Q: My starting design is a nanobody against phosphinothricin N-acetyltransferase from Bacillota.

The target: MRKFRLATEADAGAIAAIYAPYVMTPITFDTEAPTASDFAGRIAELQQTYPFLVAEVDGKIVGYAYAHRFRERAAYQWGAELSIYLVRDYHRRGTGRALYEALLKILKRQGFRMAYGCITVPNPASVALHEKLGFRPVGVLRSAGWKGGAWHDVMWLERRLGAGTGAPTPIVPIGEIGVSDILDAYRED

The nanobody: EVQLVESGGGLVKPGGSLRLSCAASGFTVNRYAMAWFRQAPGKEREFVSAIFTGGETLYADSVKGRFTISRDNAKNSLYLQMNSLRAEDTAVYYCAAVEMSEGGDFDIYWGQGTLVTVSS

Predicted complex (target, then binder):
Amino acid sequence: MRKFRLATEADAGAIAAIYAPYVMTPITFDTEAPTASDFAGRIAELQQTYPFLVAEVDGKIVGYAYAHRFRERAAYQWGAELSIYLVRDYHRRGTGRALYEALLKILKRQGFRMAYGCITVPNPASVALHEKLGFRPVGVLRSAGWKGGAWHDVMWLERRLGAGTGAPTPIVPIGEIGVSDILDAYRED
Amino acid sequence: EVQLVESGGGLVKPGGSLRLSCAASGFTVNRYAMAWFRQAPGKEREFVSAIFTGGETLYADSVKGRFTISRDNAKNSLYLQMNSLRAEDTAVYYCAAVEMSEGGDFDIYWGQGTLVTVSS
């Protein structure tokens, strides 16, 4: 029984628990393990504008995905950077693809024009997942981060969310947009 | 077959010290990122400390300056020296090892845990 929903601050403990093992890897460049309290604040802050989704299976959170500001300056506001983290057992079950698909549909409905991914490489599985979702590589930043006693390269990927070349519409914040139809399409009994 | 066995837990008064050990088999501890996690009753498992293959260490803010992670390659063991213990440190402590796959994914292996109780 799988379902997707927007996160709440009550999910912060489970989300922190999913993330913490990734801190031991170059998959994330965090050098401090966020606490449940840190995630509660992050969920509240991000969901002023951006979707933060959780995947539940049999009442347990098994993964999450969210979007955040691509870059600081206002001209960038129609682009969003995406992140996803799953418990290990769900890395190869199609849950990650489905969660990212839901996230991309929501972002498009909100008025975002571009989605971005940033992956520590090599990571053929994540690159393949992004390409199946319509992202294409932009390039590799060599020696982009130092972690665990080594330099790591990152690949940026992009996907267009809309077809138009005209002026963008204002972003509709996640709290002001209906998403239940998108999320319900990914329910599995 | 990867196995991790924790020991050294017990009852200690606030301000006291304990040293946890994690004996590893099925791999060499210097080839994996190694970590300690803890879980208090009714709470999710939380990160405590890690040591990476290159020797870099990482600590949760709540334990910085009080806990020290180390490993001993000759004994194939991971350690956590816990000083200035507080009631909030009461938890079951788990040893963990992270194996990175060639595909960029990872596996994590857990020990069974050792209980640390800090109380008067």

How does it sit?

A: Every structure and outcome here is computed, not measured. Numbering runs sequentially along each chain, without an antibody scheme.

The binder surrounds target M24 with A33, A35, F37, F52 and V98. In CDR3, M100, F106 and I108 cover the neighboring target residues P21, Y22, T25, P26 and I27, while D105 and D107 form salt bridges with target R88. In CDR2, F52 and E56 meet the target loop around G148.

Q: Binder A33, in CDR1, rests against target M24. Does binding rise after A33L?

A: No, it is predicted to fall sharply. No reliable bound arrangement emerges. Leucine may be too large for the space beside M24.

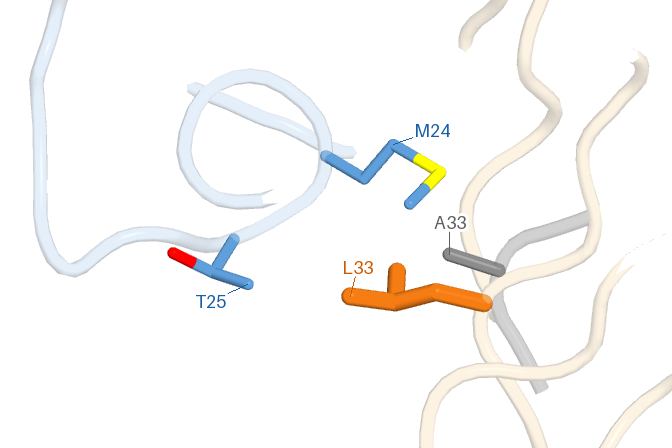
A33L beside target M24 and T25, with the old side chain gray, the new one orange and target residues blue. Here and below, any dashes link polar atoms that lie close in one sampled model; some don't hold up in repeat predictions, and the text doesn't count them.

Q: Binder D107 pairs with target R88. Is D107M worth synthesizing for tighter binding?

A: Probably not; predicted binding looks unchanged. Methionine lies against R88, and that packing may offset the lost salt bridge.

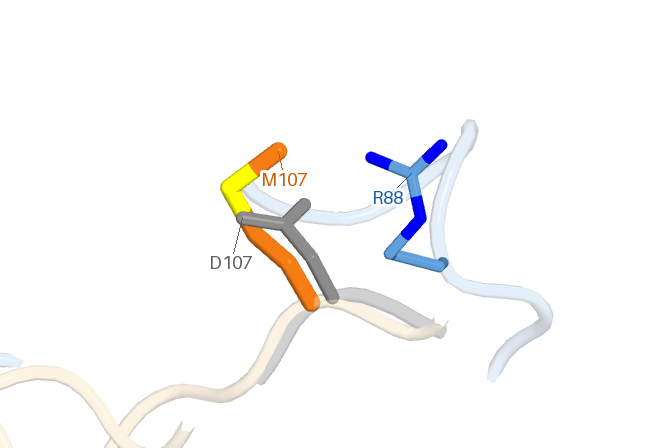
D107M with target R88.

Q: Back at the alanine touching target M24, would binding get stronger if the binder carried A33Y?

A: No, it is expected to weaken greatly, with no convincing placement on the target. Leucine and tyrosine both fare badly, suggesting a size limit here.

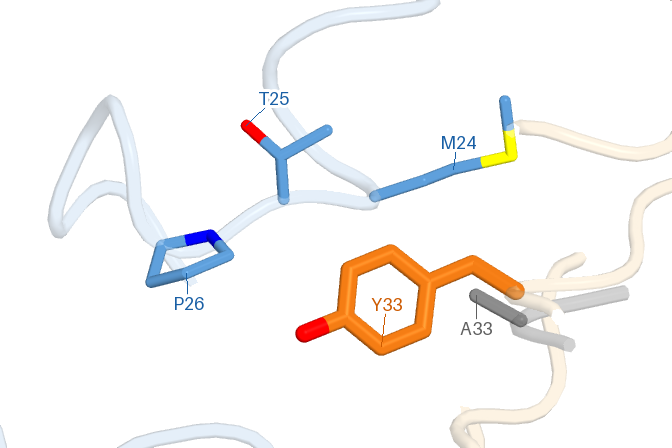
A33Y near target M24, T25 and P26.

Q: Binder E56 hydrogen-bonds to the backbone of target G148, and D105 engages target R88 and H91. I claim E56Q with D105H beats the current lead. Agree or disagree?

A: Disagree; it is modelled as about equal. Glutamine keeps the backbone bond, which needs no charge. H105 touches target R92 and A125 instead of the aspartate's partners, and binder M100 loses target P26. The gains and losses may cancel.

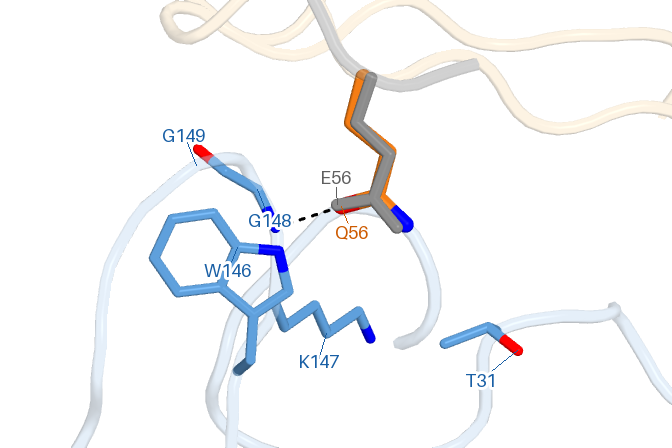
E56Q with target T31 and the loop from W146 to G149.

Q: Binder M100 spans target T25, P26 and I27, and D107 pairs with R88. Is the variant with M100Q and D107E worse than the current lead?

A: Yes, it is predicted to be worse. E107 keeps the salt bridge, but Q100 touches only T25. Lost nonpolar packing is a plausible cause, though neither mutation appears alone.

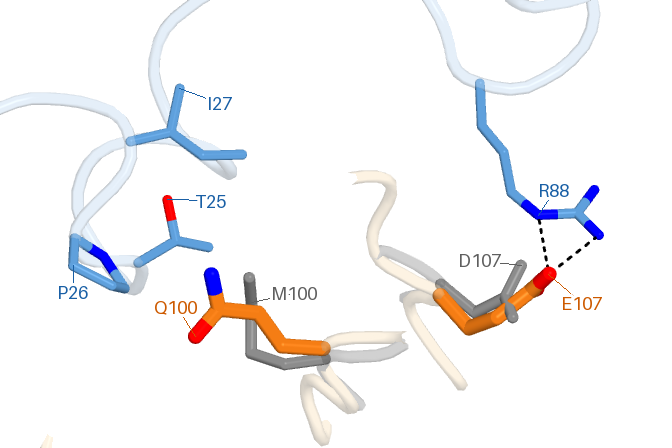
M100Q and D107E with target T25, P26, I27 and R88.

Q: Binder A35 touches target M24, while F106 lies against target P21, Y22, T25 and I27 and hydrogen-bonds through its backbone to R88. Does binding rise after A35L with F106M?

A: No, computed binding falls steeply, and the binder's position becomes uncertain. Leucine could crowd M24, or methionine could be a poor substitute for the broad aromatic ring; this variant cannot separate the two.

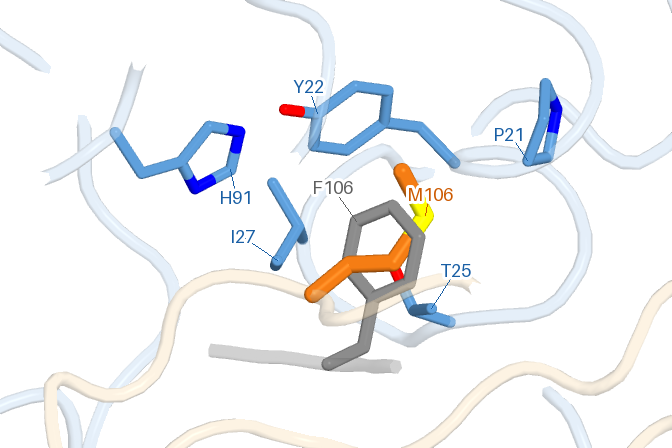
F106M among target P21, Y22, T25, I27 and H91.

Q: With binder A33 beside target M24, and D105 bonded to target R88 and H91, is A33Y plus D105Y worth making?

A: No, it probably binds far worse, and no dependable complex is predicted. A33Y does that by itself, so this says little about D105Y.

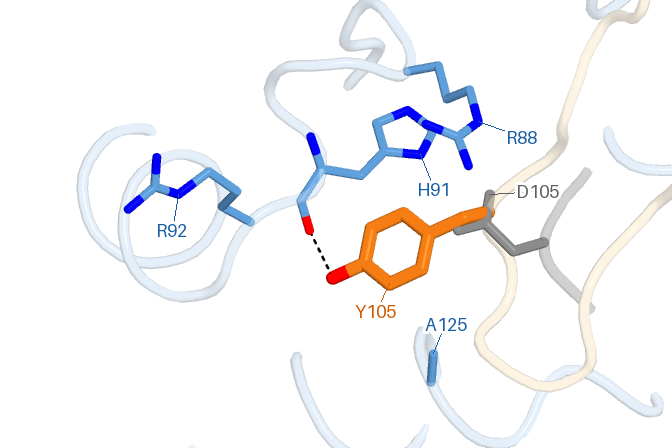
D105Y with target R88, H91, R92 and A125.

Q: Suppose the binder carried M100V and D105E, changing the methionine over target T25 to I27 and the aspartate at R88 and H91. Would binding strengthen?

A: No, it is predicted to weaken a great deal. V100 reaches only T25, and E105 keeps the R88 salt bridge but loses H91. Both replacements of M100 shrink its footprint, hinting that a long nonpolar side chain matters, though each comes with another mutation.

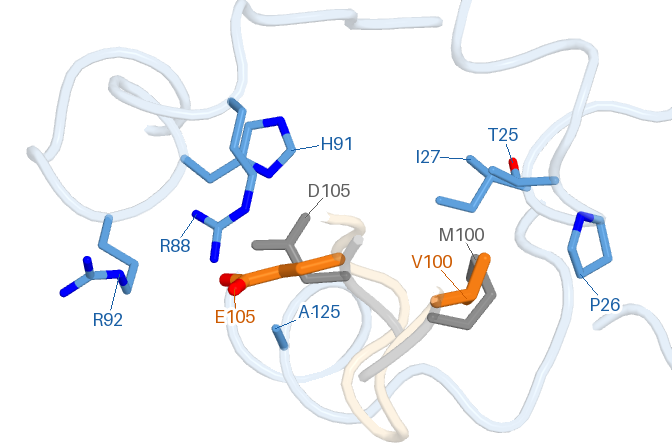
D105E and M100V with target T25 to I27, R88 and H91.

Q: Binder F52 touches target M24, K147 and G148, and E56 bonds to the G148 backbone. My claim is that F52T with E56T binds better. Do you agree?

A: I disagree; it is modelled as far worse, with no trustworthy pose. Two short threonines may be unable to connect M24 with that loop, but their individual effects are unknown.

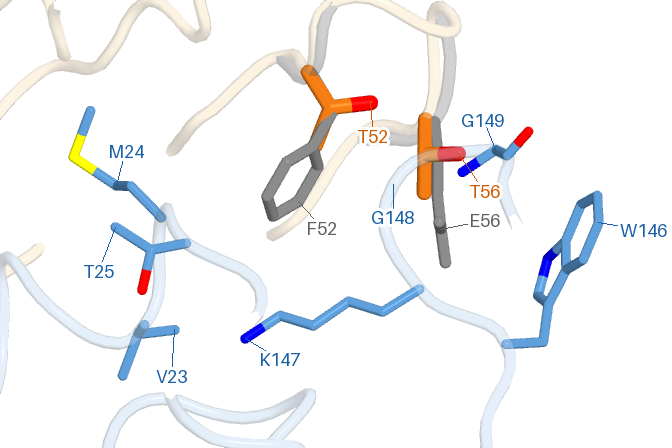
F52T and E56T laid onto the earlier design's pose, near target M24, K147 and G148.

Q: D105F alone replaces the binder aspartate that engages target R88 and H91. Is this variant worse than the current lead?

A: No, it is predicted to be equivalent. The ring meets target H91, R92 and A125, and binder D107 gains packing against R88. That may compensate for losing the aspartate's bonds, the binder's M100 contact with P26 and its F106 backbone bond to R88. The starting design remains the current lead.

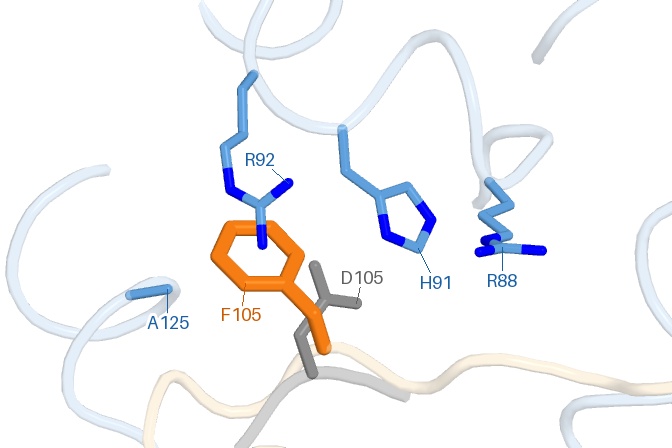
D105F beside target R88, H91, R92 and A125.

Q: In CDR3, E102 grazes target P124 and I108 rests on target P21. Does binding rise after E102P with I108L?

A: Yes, predicted binding rises, and both mutations enter the current lead. P102 and L108 keep the same partners, while binder F106 loses P21, so the contacts don't explain the gain. Proline might stiffen the loop, or leucine might fit better.

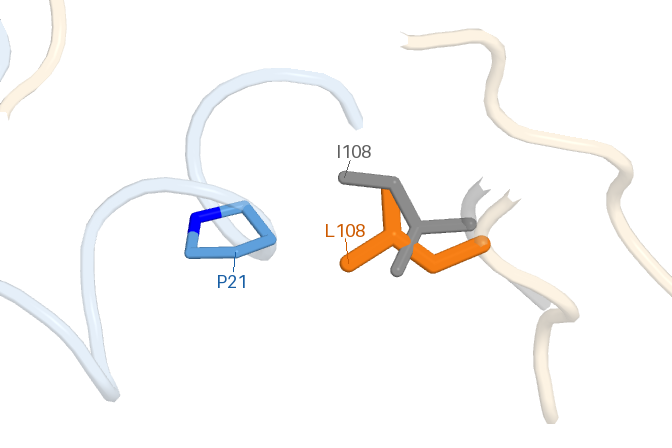
I108L against target P21.

Q: Binder E56 now hydrogen-bonds to target W146 and the backbone of G148 and G149, and D105 to target H91. Is E56I with D105Y worth synthesizing?

A: No, it is expected to bind far worse. I56 touches G148, but its side chain cannot hydrogen-bond. Y105 meets target H91, R92 and A125, while binder F52 loses K147 and M100 loses P26. Since a ring at 105 is tolerated in the starting design, suspicion falls on E56I, without proof.

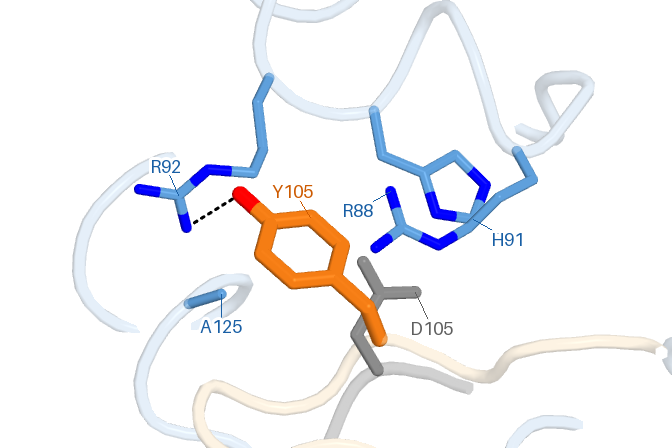
D105Y near target R88, H91, R92 and A125.

Q: Binder S101, in CDR3, has no consistent target contact. Would S101L make binding stronger?

A: Yes, it is predicted to get stronger, and S101L joins the current lead. Leucine only brushes target R88, too little to explain the gain; an effect on loop shape is possible.

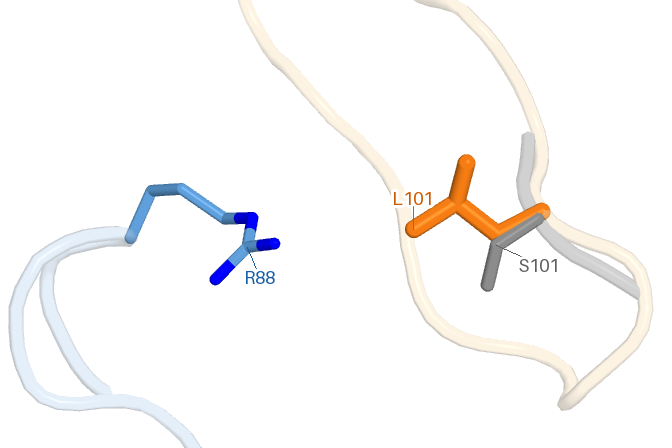
S101L with target R88.

Q: In CDR2, T53 has no lasting target contact and G54 just grazes target G148. I claim T53S with G54Y is a better binder. Agree?

A: No, it is computed to be about equal, so neither mutation is kept. S53 still has no regular partner, Y54 leans on target G149, and binder Y32 and A50 pick up target P26 and M24, respectively. Extra contacts need not mean tighter predicted binding.

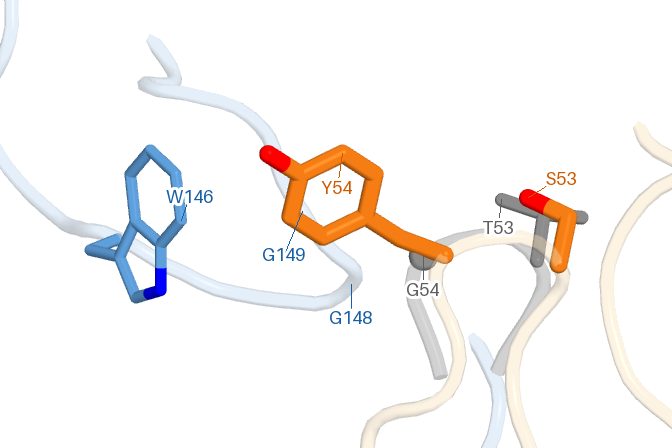
G54Y and T53S near target W146, G148 and G149.

Q: Binder Y32, in CDR1, makes no stable contact, and G103, in CDR3, skims target N123, P124 and A125. Is Y32L with G103D worse than the current lead?

A: No, it is predicted to be better and becomes the current lead. D103 forms a salt bridge with target R92 and settles against A125, with a hydrogen bond between their backbones. L32 gains no partner. The new charge pairing is the likelier explanation, although Y32L could contribute indirectly.

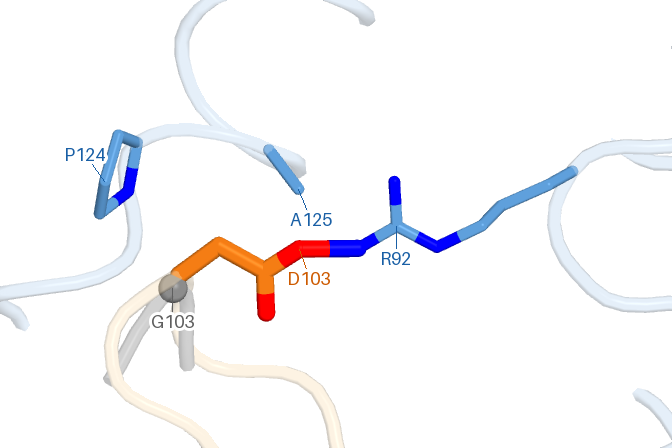
G103D with target R92, P124 and A125.

Q: Binder G54 now has no persistent target contact. Does binding rise after G54A?

A: No, predicted binding stays flat, and glycine is retained. The added methyl only brushes target G148 and G149, probably too lightly to matter.

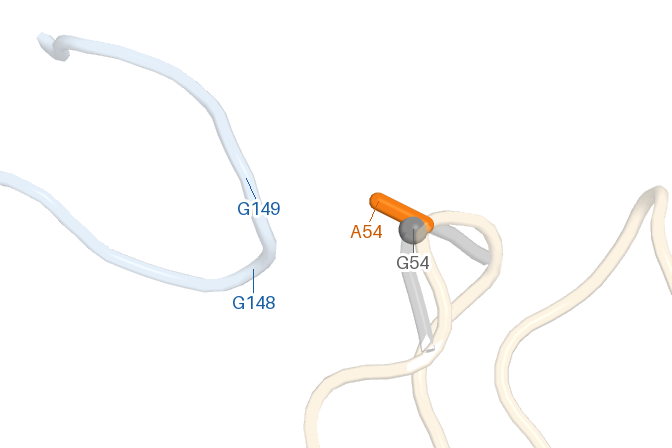
G54A beside target G148 and G149.

Q: Which design is best overall?

A: The one carrying Y32L, S101L, E102P, G103D and I108L. It is predicted to bind far better than the start, with a confidently modelled interface.

Its sequence: EVQLVESGGGLVKPGGSLRLSCAASGFTVNRLAMAWFRQAPGKEREFVSAIFTGGETLYADSVKGRFTISRDNAKNSLYLQMNSLRAEDTAVYYCAAVEMLPDGDFDLYWGQGTLVTVSS

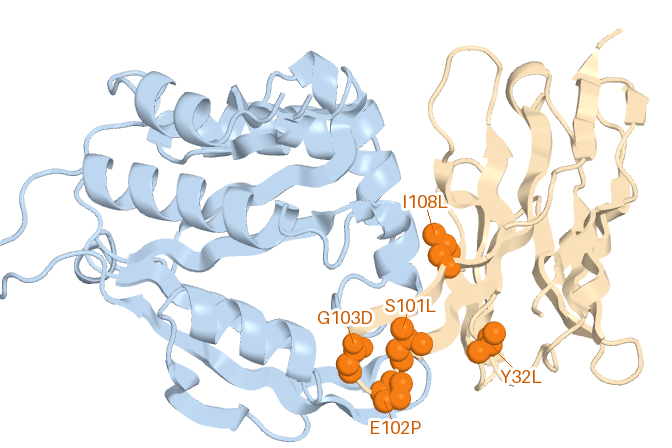
The whole final complex, with the target pale blue, the binder pale orange and side chains that differ from the start as orange spheres.

Q: What does this target want from a binder?

A: The predictions favor a close nonpolar fit around target M24, with small binder residues at 33 and probably 35, alongside F37, F52 and V98. Along target P21 to I27, they favor a long nonpolar side chain at binder position 100, an aromatic ring at 106 and an aliphatic residue at 108, though that evidence comes from paired mutations.

Around this core, they favor a hydrogen-bonding side chain at binder 56 for the target's G148 backbone. The best design also faces target R88 and R92 with aspartates at 103, 105 and 107, although packing can apparently substitute at 105 or 107. Binder L101 helps for unclear reasons, as does P102 together with L108.

They argue against bulk at binder 33, and against combinations that shorten F52, reduce the reach of M100 or remove the hydrogen bonds at 56.